Client: This site on 5-hydroxyisourate hydrolase asks a binder to satisfy the hydrogen bonds of an exposed strand edge while covering nonpolar side chains interspersed with charged ones.

The target sequence is: MSSGATQRLQTLQRHVGSREVGGQISPPPGAKGRGMEPGSSPLTTHVLDTASGLPAQGLYLRLSRLEDRGQQWTELKNSCTDHDGRCPGLLPPGQMKAGTYKLSFDTKGYWQKRGQESFYPYVEVVFTITNETHKFHVPLLLSPWSYTTYRGS

The starting 80-residue minibinder is: MEILEKEFTKEEIEEIEKKGKERQKKRGGSEVITNVPPDEKQQEQMAKAMKRFYKYAKKVKNKEDIYEALFVFFDFIKNQ

Predicted complex (target, then binder):
């Protein structure tokens, strides 16, 4: 059951915060950080909740890249959509390599918090990058019973 | 189209198609994957949601992704 193995991997990874930053911000000398602008990110998403008509705030997701041997996924980022339905800094500038990636959305968790049953336990969008110089947008239009994605390259 | 015209004026539809197609071309095109097609009632609910997103887009600076999403939805409805 290949789909079952994928689900188990996603479940195990949802708890892992590889972004454990040691609890500190590194302020550069002579400059006060007021937030980094993520506008140059090579990979973005935008999740719109088509049941409510609002951006999907609080949707957990994971970005993974398929290893070169094609057998294992390595998690690159674990994140949550903000009030605008976006994940700033999903992939830092210069970090996009050619390869196969997936975005794994914990849609069941999203709908459960809103008192809605959902048909899908999660949604995964798998895509292949061949041109590392382009920015990619992989959005999601989400409802409890359907999802739509499209590739913006 | 009847579903879209319940929520959008003809002028709004033209604006969305122009701006959404323009954004899509800058991204090098789009391929749409819809897992389960919504029935007519669900499409009406989605159109109302998309009208709210259109109004939201008028209030934000970074609106181009929303126009693309609206265009994709319109194209999906027209091809049902």
């Amino acid at each position: 059951m290949s789909s079952g193995a994928t689900q188990r991997l996603q479940t195990l990874q949802r708890h892992v915060g590889s972004r454990e930053v040691g609890g500190q911000i590194s302020p550069p000398p002579g400059a006060k950080g007021r937030g980094m602008e993520p506008g140059s990110s090579p990979l973005t998403t935008h999740v719109l909740d088509t049941a409510s008509g609002l951006p999907a705030q609080g949707l957990y997701l994971r970005l993974s890249r398929l290893e070169d041997r094609g057998q294992q996924w390595t998690e690159l980022k674990n994140s949550c959509t903000d009030h605008d339905g976006r994940c700033p800094g999903l992939l830092p500038p210069g970090q996009m390599k050619a390869g196969t990636y997936k975005l794994s959305f914990d849609t069941k968790g999203y709908w459960q918090k809103r008192g809605q049953e959902s048909f899908y336990p999660y949604v995964e969008v798998v895509f292949t990058i061949t041109n590392e110089t382009h920015k990619f947008h992989v959005p999601l239009l989400l409802s409890p019973w359907s999802y739509t994605t499209y590739r913006g390259s | 189209m009847e579903i879209l015209e319940k929520e959008f004026t003809k002028e709004e539809i033209e604006e969305i198609e122009k701006k959404g197609k323009e954004r899509q071309k800058k991204r090098g095109g789009s391929e749409v994957i819809t897992n389960v097609p919504p029935d007519e009632k669900q499409q009406e609910q989605m159109a109302k949601a998309m009208k709210r997103f259109y109004k939201y887009a008028k209030k934000v600076k970074n609106k181009e992704d929303i126009y693309e999403a609206l265009f994709v939805f319109f194209d999906f409805i027209k091809n049902q």

Consultant: Every structure and binding outcome here is computed rather than measured. In the starting model, binder strand 1 pairs with the target's Y147 to R151 stretch. Helix 3 lies across target W145 and L48 to P55, while helix 4 meets target R86 and Y150. Each mutant is built on and compared with the reference, the best design so far.

Client: Is the F53Y, D65N mutant going to bind the target worse?

Consultant: No, about equally in the prediction, so the reference stays. In helix 3, Y53 still covers target L48, G53 and P55, losing D49 and L54 but adding a backbone hydrogen bond to G53. In helix 4, N65 trades a salt bridge with target R86 for a hydrogen bond, suggesting that a neutral polar group can serve there.

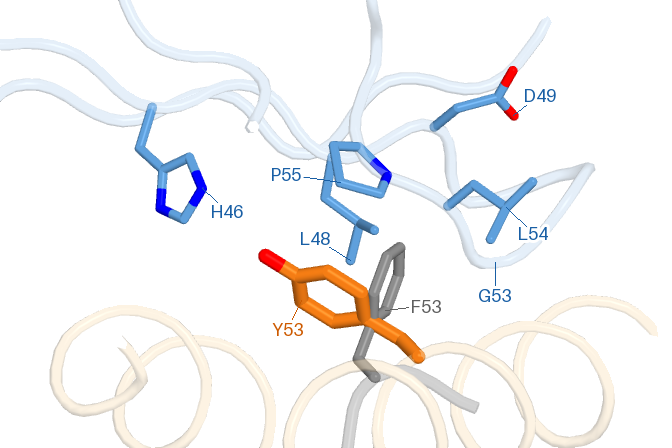
F53Y near target L48, G53 and P55, with the old side chain gray, the new one orange and target residues blue. Here and below, any dashes link polar atoms that lie close in one sampled model; a bond that most other predictions lack is treated as absent in the text.

Client: Describe the predicted binding consequence of I33N with A49Y.

Consultant: Decline. On strand 1, N33 keeps the backbone bond to target T149. In helix 3, Y49 touches target A51 as well as T50, while binder F53 loses target P55. Tyrosine may be too bulky, or asparagine a poorer strand former; the pair cannot tell us which.

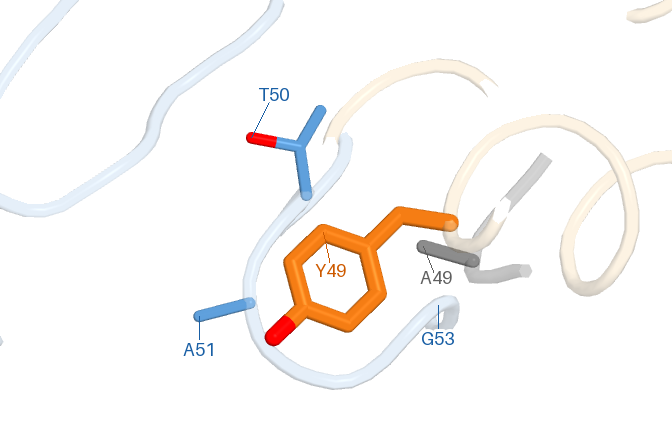
A49Y beside target T50, A51 and G53.

Client: Is F53Y alone a stronger or weaker binder than the reference?

Consultant: Neither, it is predicted to be about on par and is not kept. Tyrosine gains hydrogen bonds to target H46 and the G53 backbone, and retains phenylalanine's packing except against D49. The ring they share probably does most of the work.

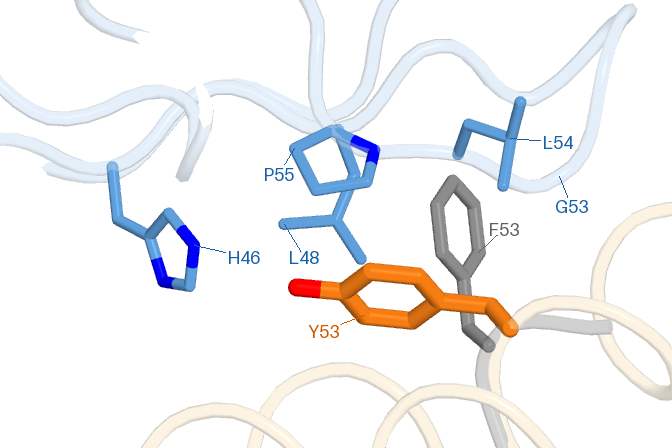
F53Y among target H46, L48, G53 and P55, with the old binder laid onto the new pose.

Client: Is the P37V, Q45I mutant a poorer binder than the reference?

Consultant: No, it is predicted to bind far better and becomes the reference. In helix 3, Q45 only grazes target T50 and W145, whereas I45 rests against W145, plausibly because a branched hydrocarbon suits the indole surface. Loop position 37 has no steady contact before or after. The pose shifts, and the backbone of binder N35 gains hydrogen bonds to target Y120 and S146. Removing proline might let the loop settle, but neither replacement can take sole credit.

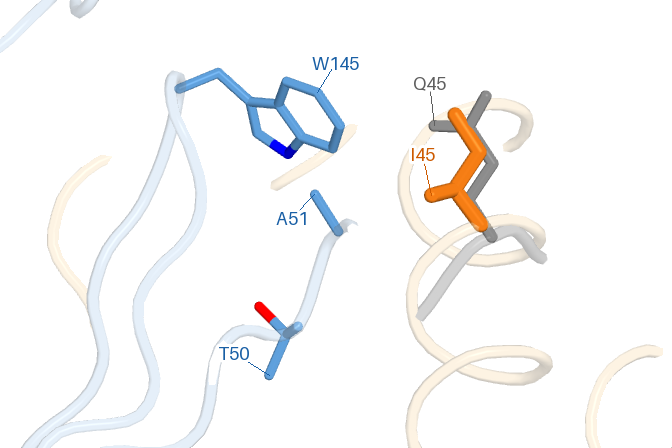
Q45I beside target T50, A51 and W145.

Client: Is Y56R deleterious to binding?

Consultant: No, it is computed to be neutral, so the reference stands. Y56 in helix 3 leans on target P55 and hydrogen-bonds to D84, while arginine merely brushes G53 to P55. The tyrosine's contacts appear dispensable.

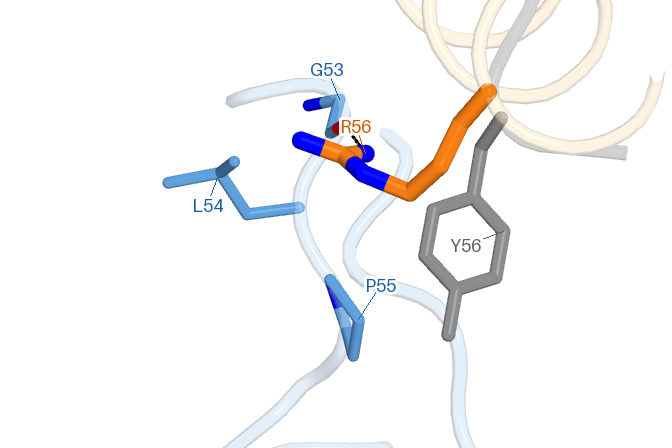
Y56R near target G53, L54 and P55, with the old binder laid onto the new pose.

Client: Does D65F leave binding unchanged?

Consultant: No, predicted binding goes down. Binder D65 forms a salt bridge with target R86 and hydrogen bonds with H46 and H137. Phenylalanine keeps only the packing against H137, and binder I66 loses target H46 as the pose moves. This patch seems to need a polar partner.

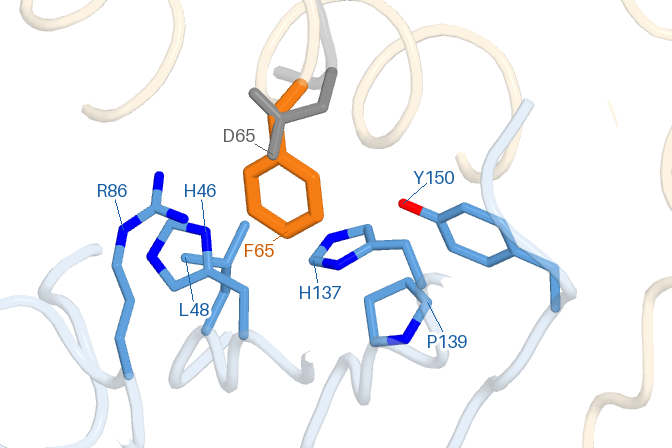
D65F among target H46, R86 and H137, with the old binder laid onto the new pose.

Client: Is the Q42F, F53Y mutant going to bind worse?

Consultant: Yes, far worse by prediction. Q42 in helix 3 lies against target W145, but F42 finds no lasting partner. Y53 again bonds to target H46, yet the pose shifts and the binder's strand loses contacts with target T148 and Y150. Suspicion falls on Q42F, although the neutral result for F53Y comes from an earlier reference.

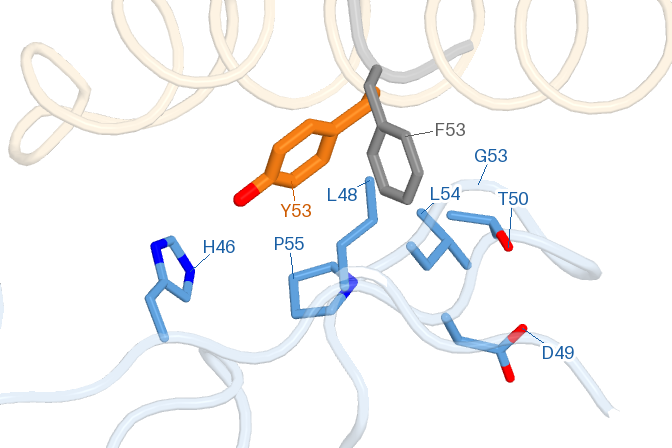
F53Y near target H46, L48, G53 and P55.

Client: Sum up the predicted consequence of A49L with R52V or two.

Consultant: Steep decline. In the reference's helix 3, A49 sits against target T50, while R52 hydrogen-bonds to the target S52 backbone and touches G53. Leucine may crowd the site, and valine's side chain cannot make that bond, but the mutant has no reliable pose to support either explanation.

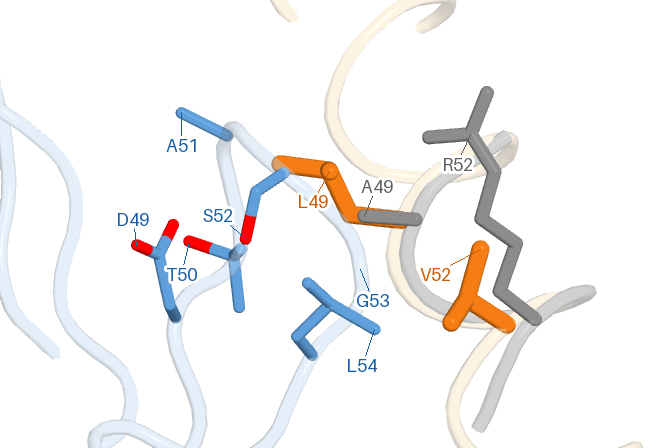
A49L and R52V near target T50, S52 and G53, with the mutant laid onto the earlier design's pose.

Client: Is the A49E mutant stronger or weaker than the reference?

Consultant: Much weaker, the prediction says. Glutamate still touches target T50, but the binder moves: its V32 leaves target Y150, and its N35 loses backbone bonds to target Y120 and S146. A larger, charged group probably prevents the close approach that alanine allows.

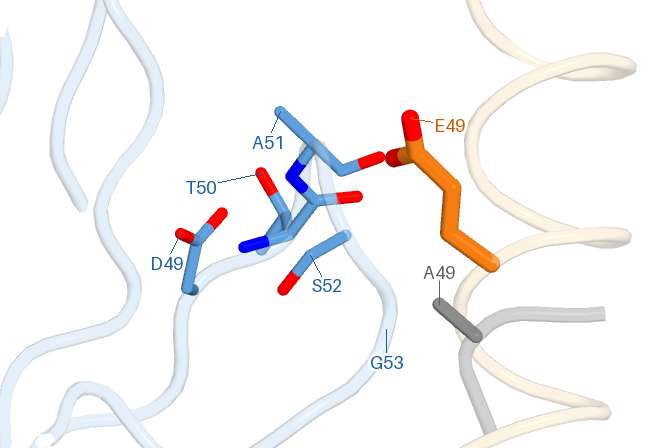
A49E beside target D49, T50 and A51.

Client: Is the R23K, E68K mutant a poorer binder?

Consultant: Yes, it is predicted to be far poorer. R23 in helix 2 only skims target S153, whereas E68 in helix 4 hydrogen-bonds to it and contacts target Y150 and G152. Reversing a charge could disrupt this hold on the target's tail, but the replacements come together and the mutant cannot be placed with confidence.

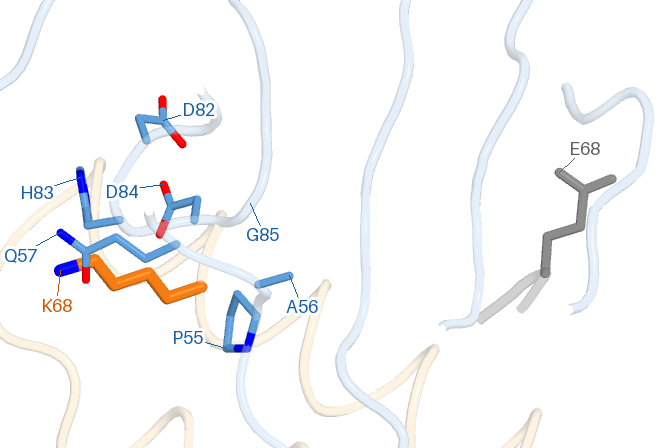
E68K with target P55, H83 and D84, with the mutant laid onto the earlier design's pose.

Client: Is N35T with I66L deleterious?

Consultant: Yes, severely so in the prediction. N35, in the loop after strand 1, hydrogen-bonds to target Y120, S146 and Y147, and I66 in helix 4 rests on target H46. Threonine's shorter reach or leucine's different branching could spoil the fit, but no dependable pose emerges to show how.

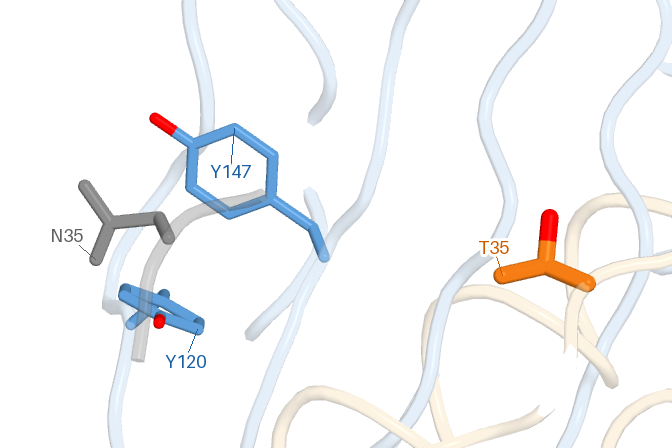
N35T near target Y120 and Y147, with the mutant laid onto the earlier design's pose.

Client: Does S30D leave binding unchanged?

Consultant: Yes, predicted binding is essentially unchanged, and serine stays. On strand 1, its side-chain bond to the target R151 backbone gives way to a bond between backbones. Binder E31 swaps its own backbone bond with that arginine for a salt bridge, so the exchanges may cancel.

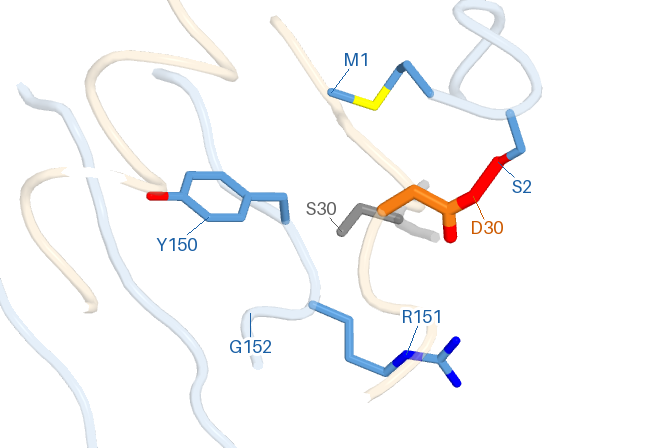
S30D beside target Y150, R151 and G152.

Client: Is the A69F mutant going to bind worse?

Consultant: Yes, it is modelled as far worse. A69 in helix 4 scarcely reaches target L48, L141 and Y150, while phenylalanine presses on all three and P139. However, the pose shifts, binder D65 loses its bonds to target H46 and H137, and binder F53 leaves target P55. The ring may act as a wedge, gaining local contact at its neighbours' expense.

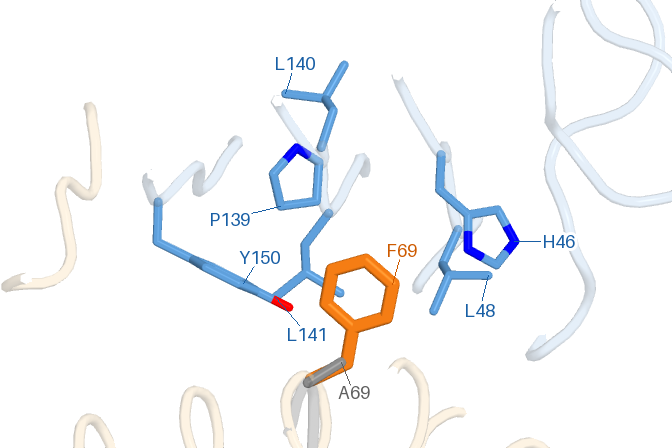
A69F among target L48, P139, L141 and Y150, with the old binder laid onto the new pose.

Client: Give me a verdict on the expected effect of I33Q with I45L.

Consultant: Decline. Q33 preserves the backbone bond to target T149, but L45 loses isoleucine's contact with target W145 and only grazes T50. Binder D65 also loses its bonds to the target histidines. Shape may matter at position 45 as well as hydrophobicity, though I33Q could contribute.

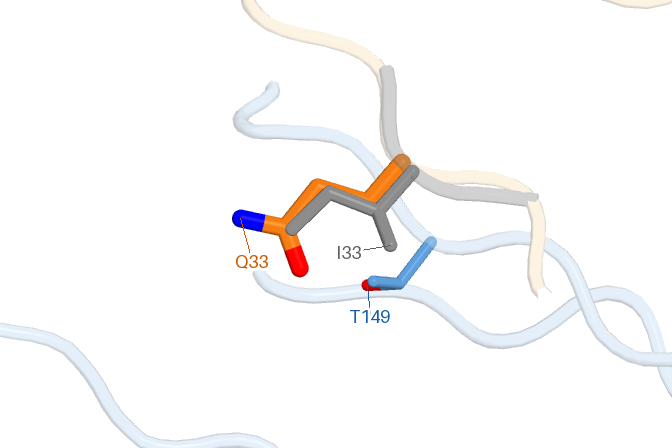
I33Q beside target T149.

Client: Is the Y56H, N62W mutant stronger or weaker?

Consultant: Weaker, as computed. H56 holds neither of tyrosine's partners, target P55 and D84. In the loop before helix 4, W62 takes up both and touches target H46 and R86, but the backbone bond to R86 goes and the pose shifts. These contacts do not clearly explain the decline.

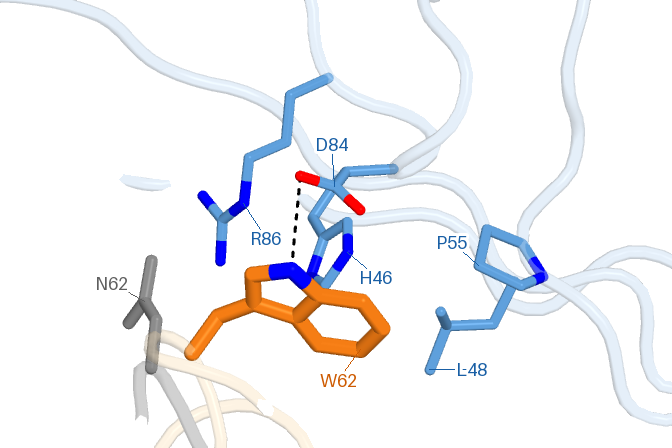
N62W among target H46, P55, D84 and R86, with the old binder laid onto the new pose.

Client: Is the Y56K mutant a poorer binder than the reference?

Consultant: No, it is predicted to be a better one, and K56 is carried forward. Lysine gives up target P55 and D84 and only brushes G53 and L54 in a shifted pose. The contacts do not explain the gain, and since arginine is neutral here, positive charge alone does not either.

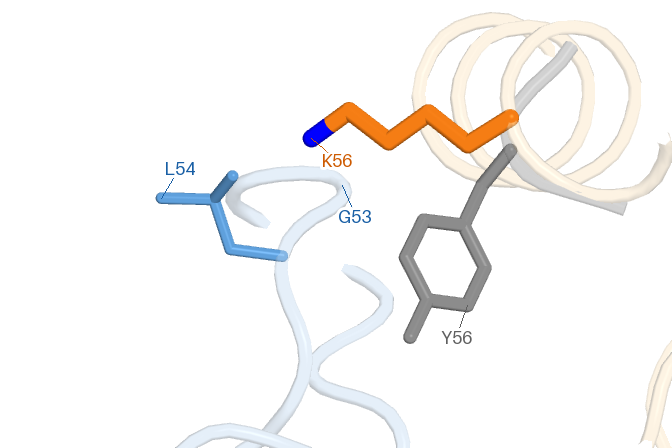
Y56K near target G53 and L54, with the old binder laid onto the new pose.

Client: Is V32L with I33N deleterious?

Consultant: Yes, deleterious in the model. In this reference, binder V32 pairs with the target R14 backbone and nestles against V16 and Y150; leucine only skims target T149 and Y150. N33 keeps its backbone bond to target T149 but loses isoleucine's contact with Q13. Both replacements remove beta-branched side chains, which may help hold the strand in shape.

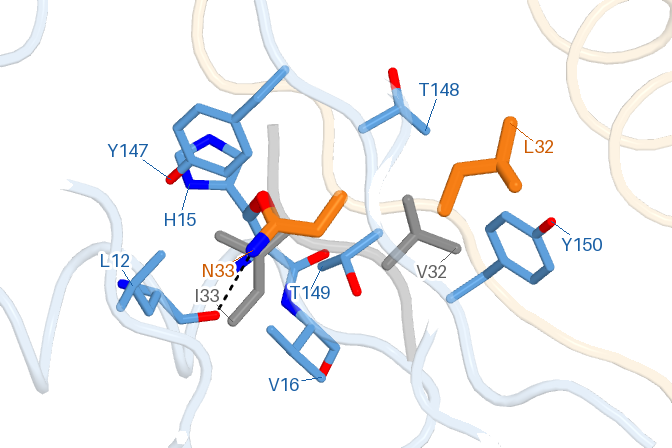
V32L and I33N near target V16, T149 and Y150.

Client: Does R27Q with F76L leave binding unchanged?

Consultant: No, predicted binding goes up, and both are kept. In helix 2, Q27 gives up arginine's hydrogen bond to target S153, and binder R23 bonds there instead. In helix 4, L76 lightly touches target L12, as phenylalanine does, and also T148. Binder D65 regains its bond to target H46. The benefit may be indirect and cannot be assigned to either replacement.

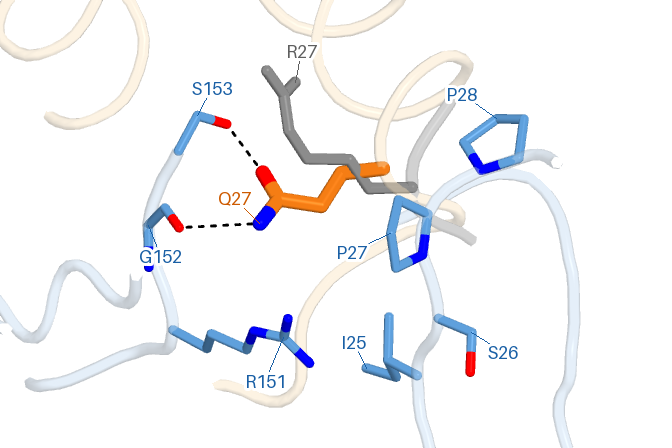
R27Q near target S26 to P28 and R151 to S153.

Client: Which design is best overall?

Consultant: The one carrying R27Q, P37V, Q45I, Y56K and F76L, which is predicted to bind far better than the start.

Its sequence is: MEILEKEFTKEEIEEIEKKGKERQKKQGGSEVITNVVPDEKQQEIMAKAMKRFYKKAKKVKNKEDIYEALFVFFDLIKNQ

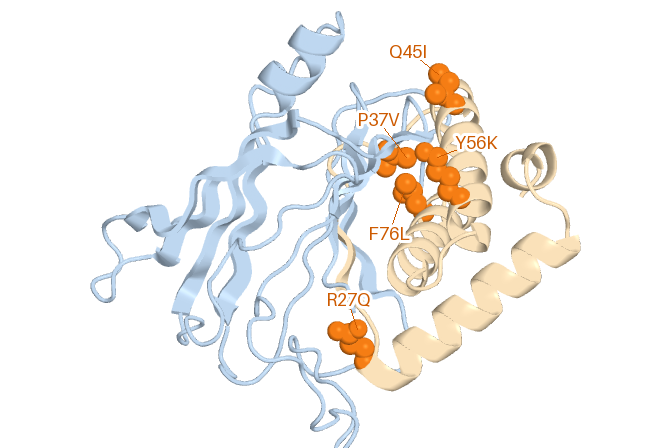
The final complex, with the target pale blue, the binder pale orange and side chains that differ from the start as orange spheres.

Client: So what does this target want from a binder?

Consultant: The predictions favor a binder strand with beta-branched V32, I33 and T34, pairing with target L12 to V16 on one side and Y147 to R151 on the other, followed by N35 against target Y147. In helix 3, they favor Q42, I45 and M46 around target W145, a small residue at 49 against target T50, R52 bonding to the target S52 backbone, and an aromatic ring at 53 over target L48 and P55. Lysine does best of the residues tried at 56, for unclear reasons.

In helix 4, they favor a hydrogen-bond acceptor at 65 facing target H46 and R86, alanine at 69, and E68 holding target S153 alongside binder R23. Several of these preferences rest on paired replacements or on contacts alone. The clearest things to avoid are glutamate at 49 and phenylalanine at 65 or 69, each of which touches the target yet costs modelled contacts elsewhere in the interface.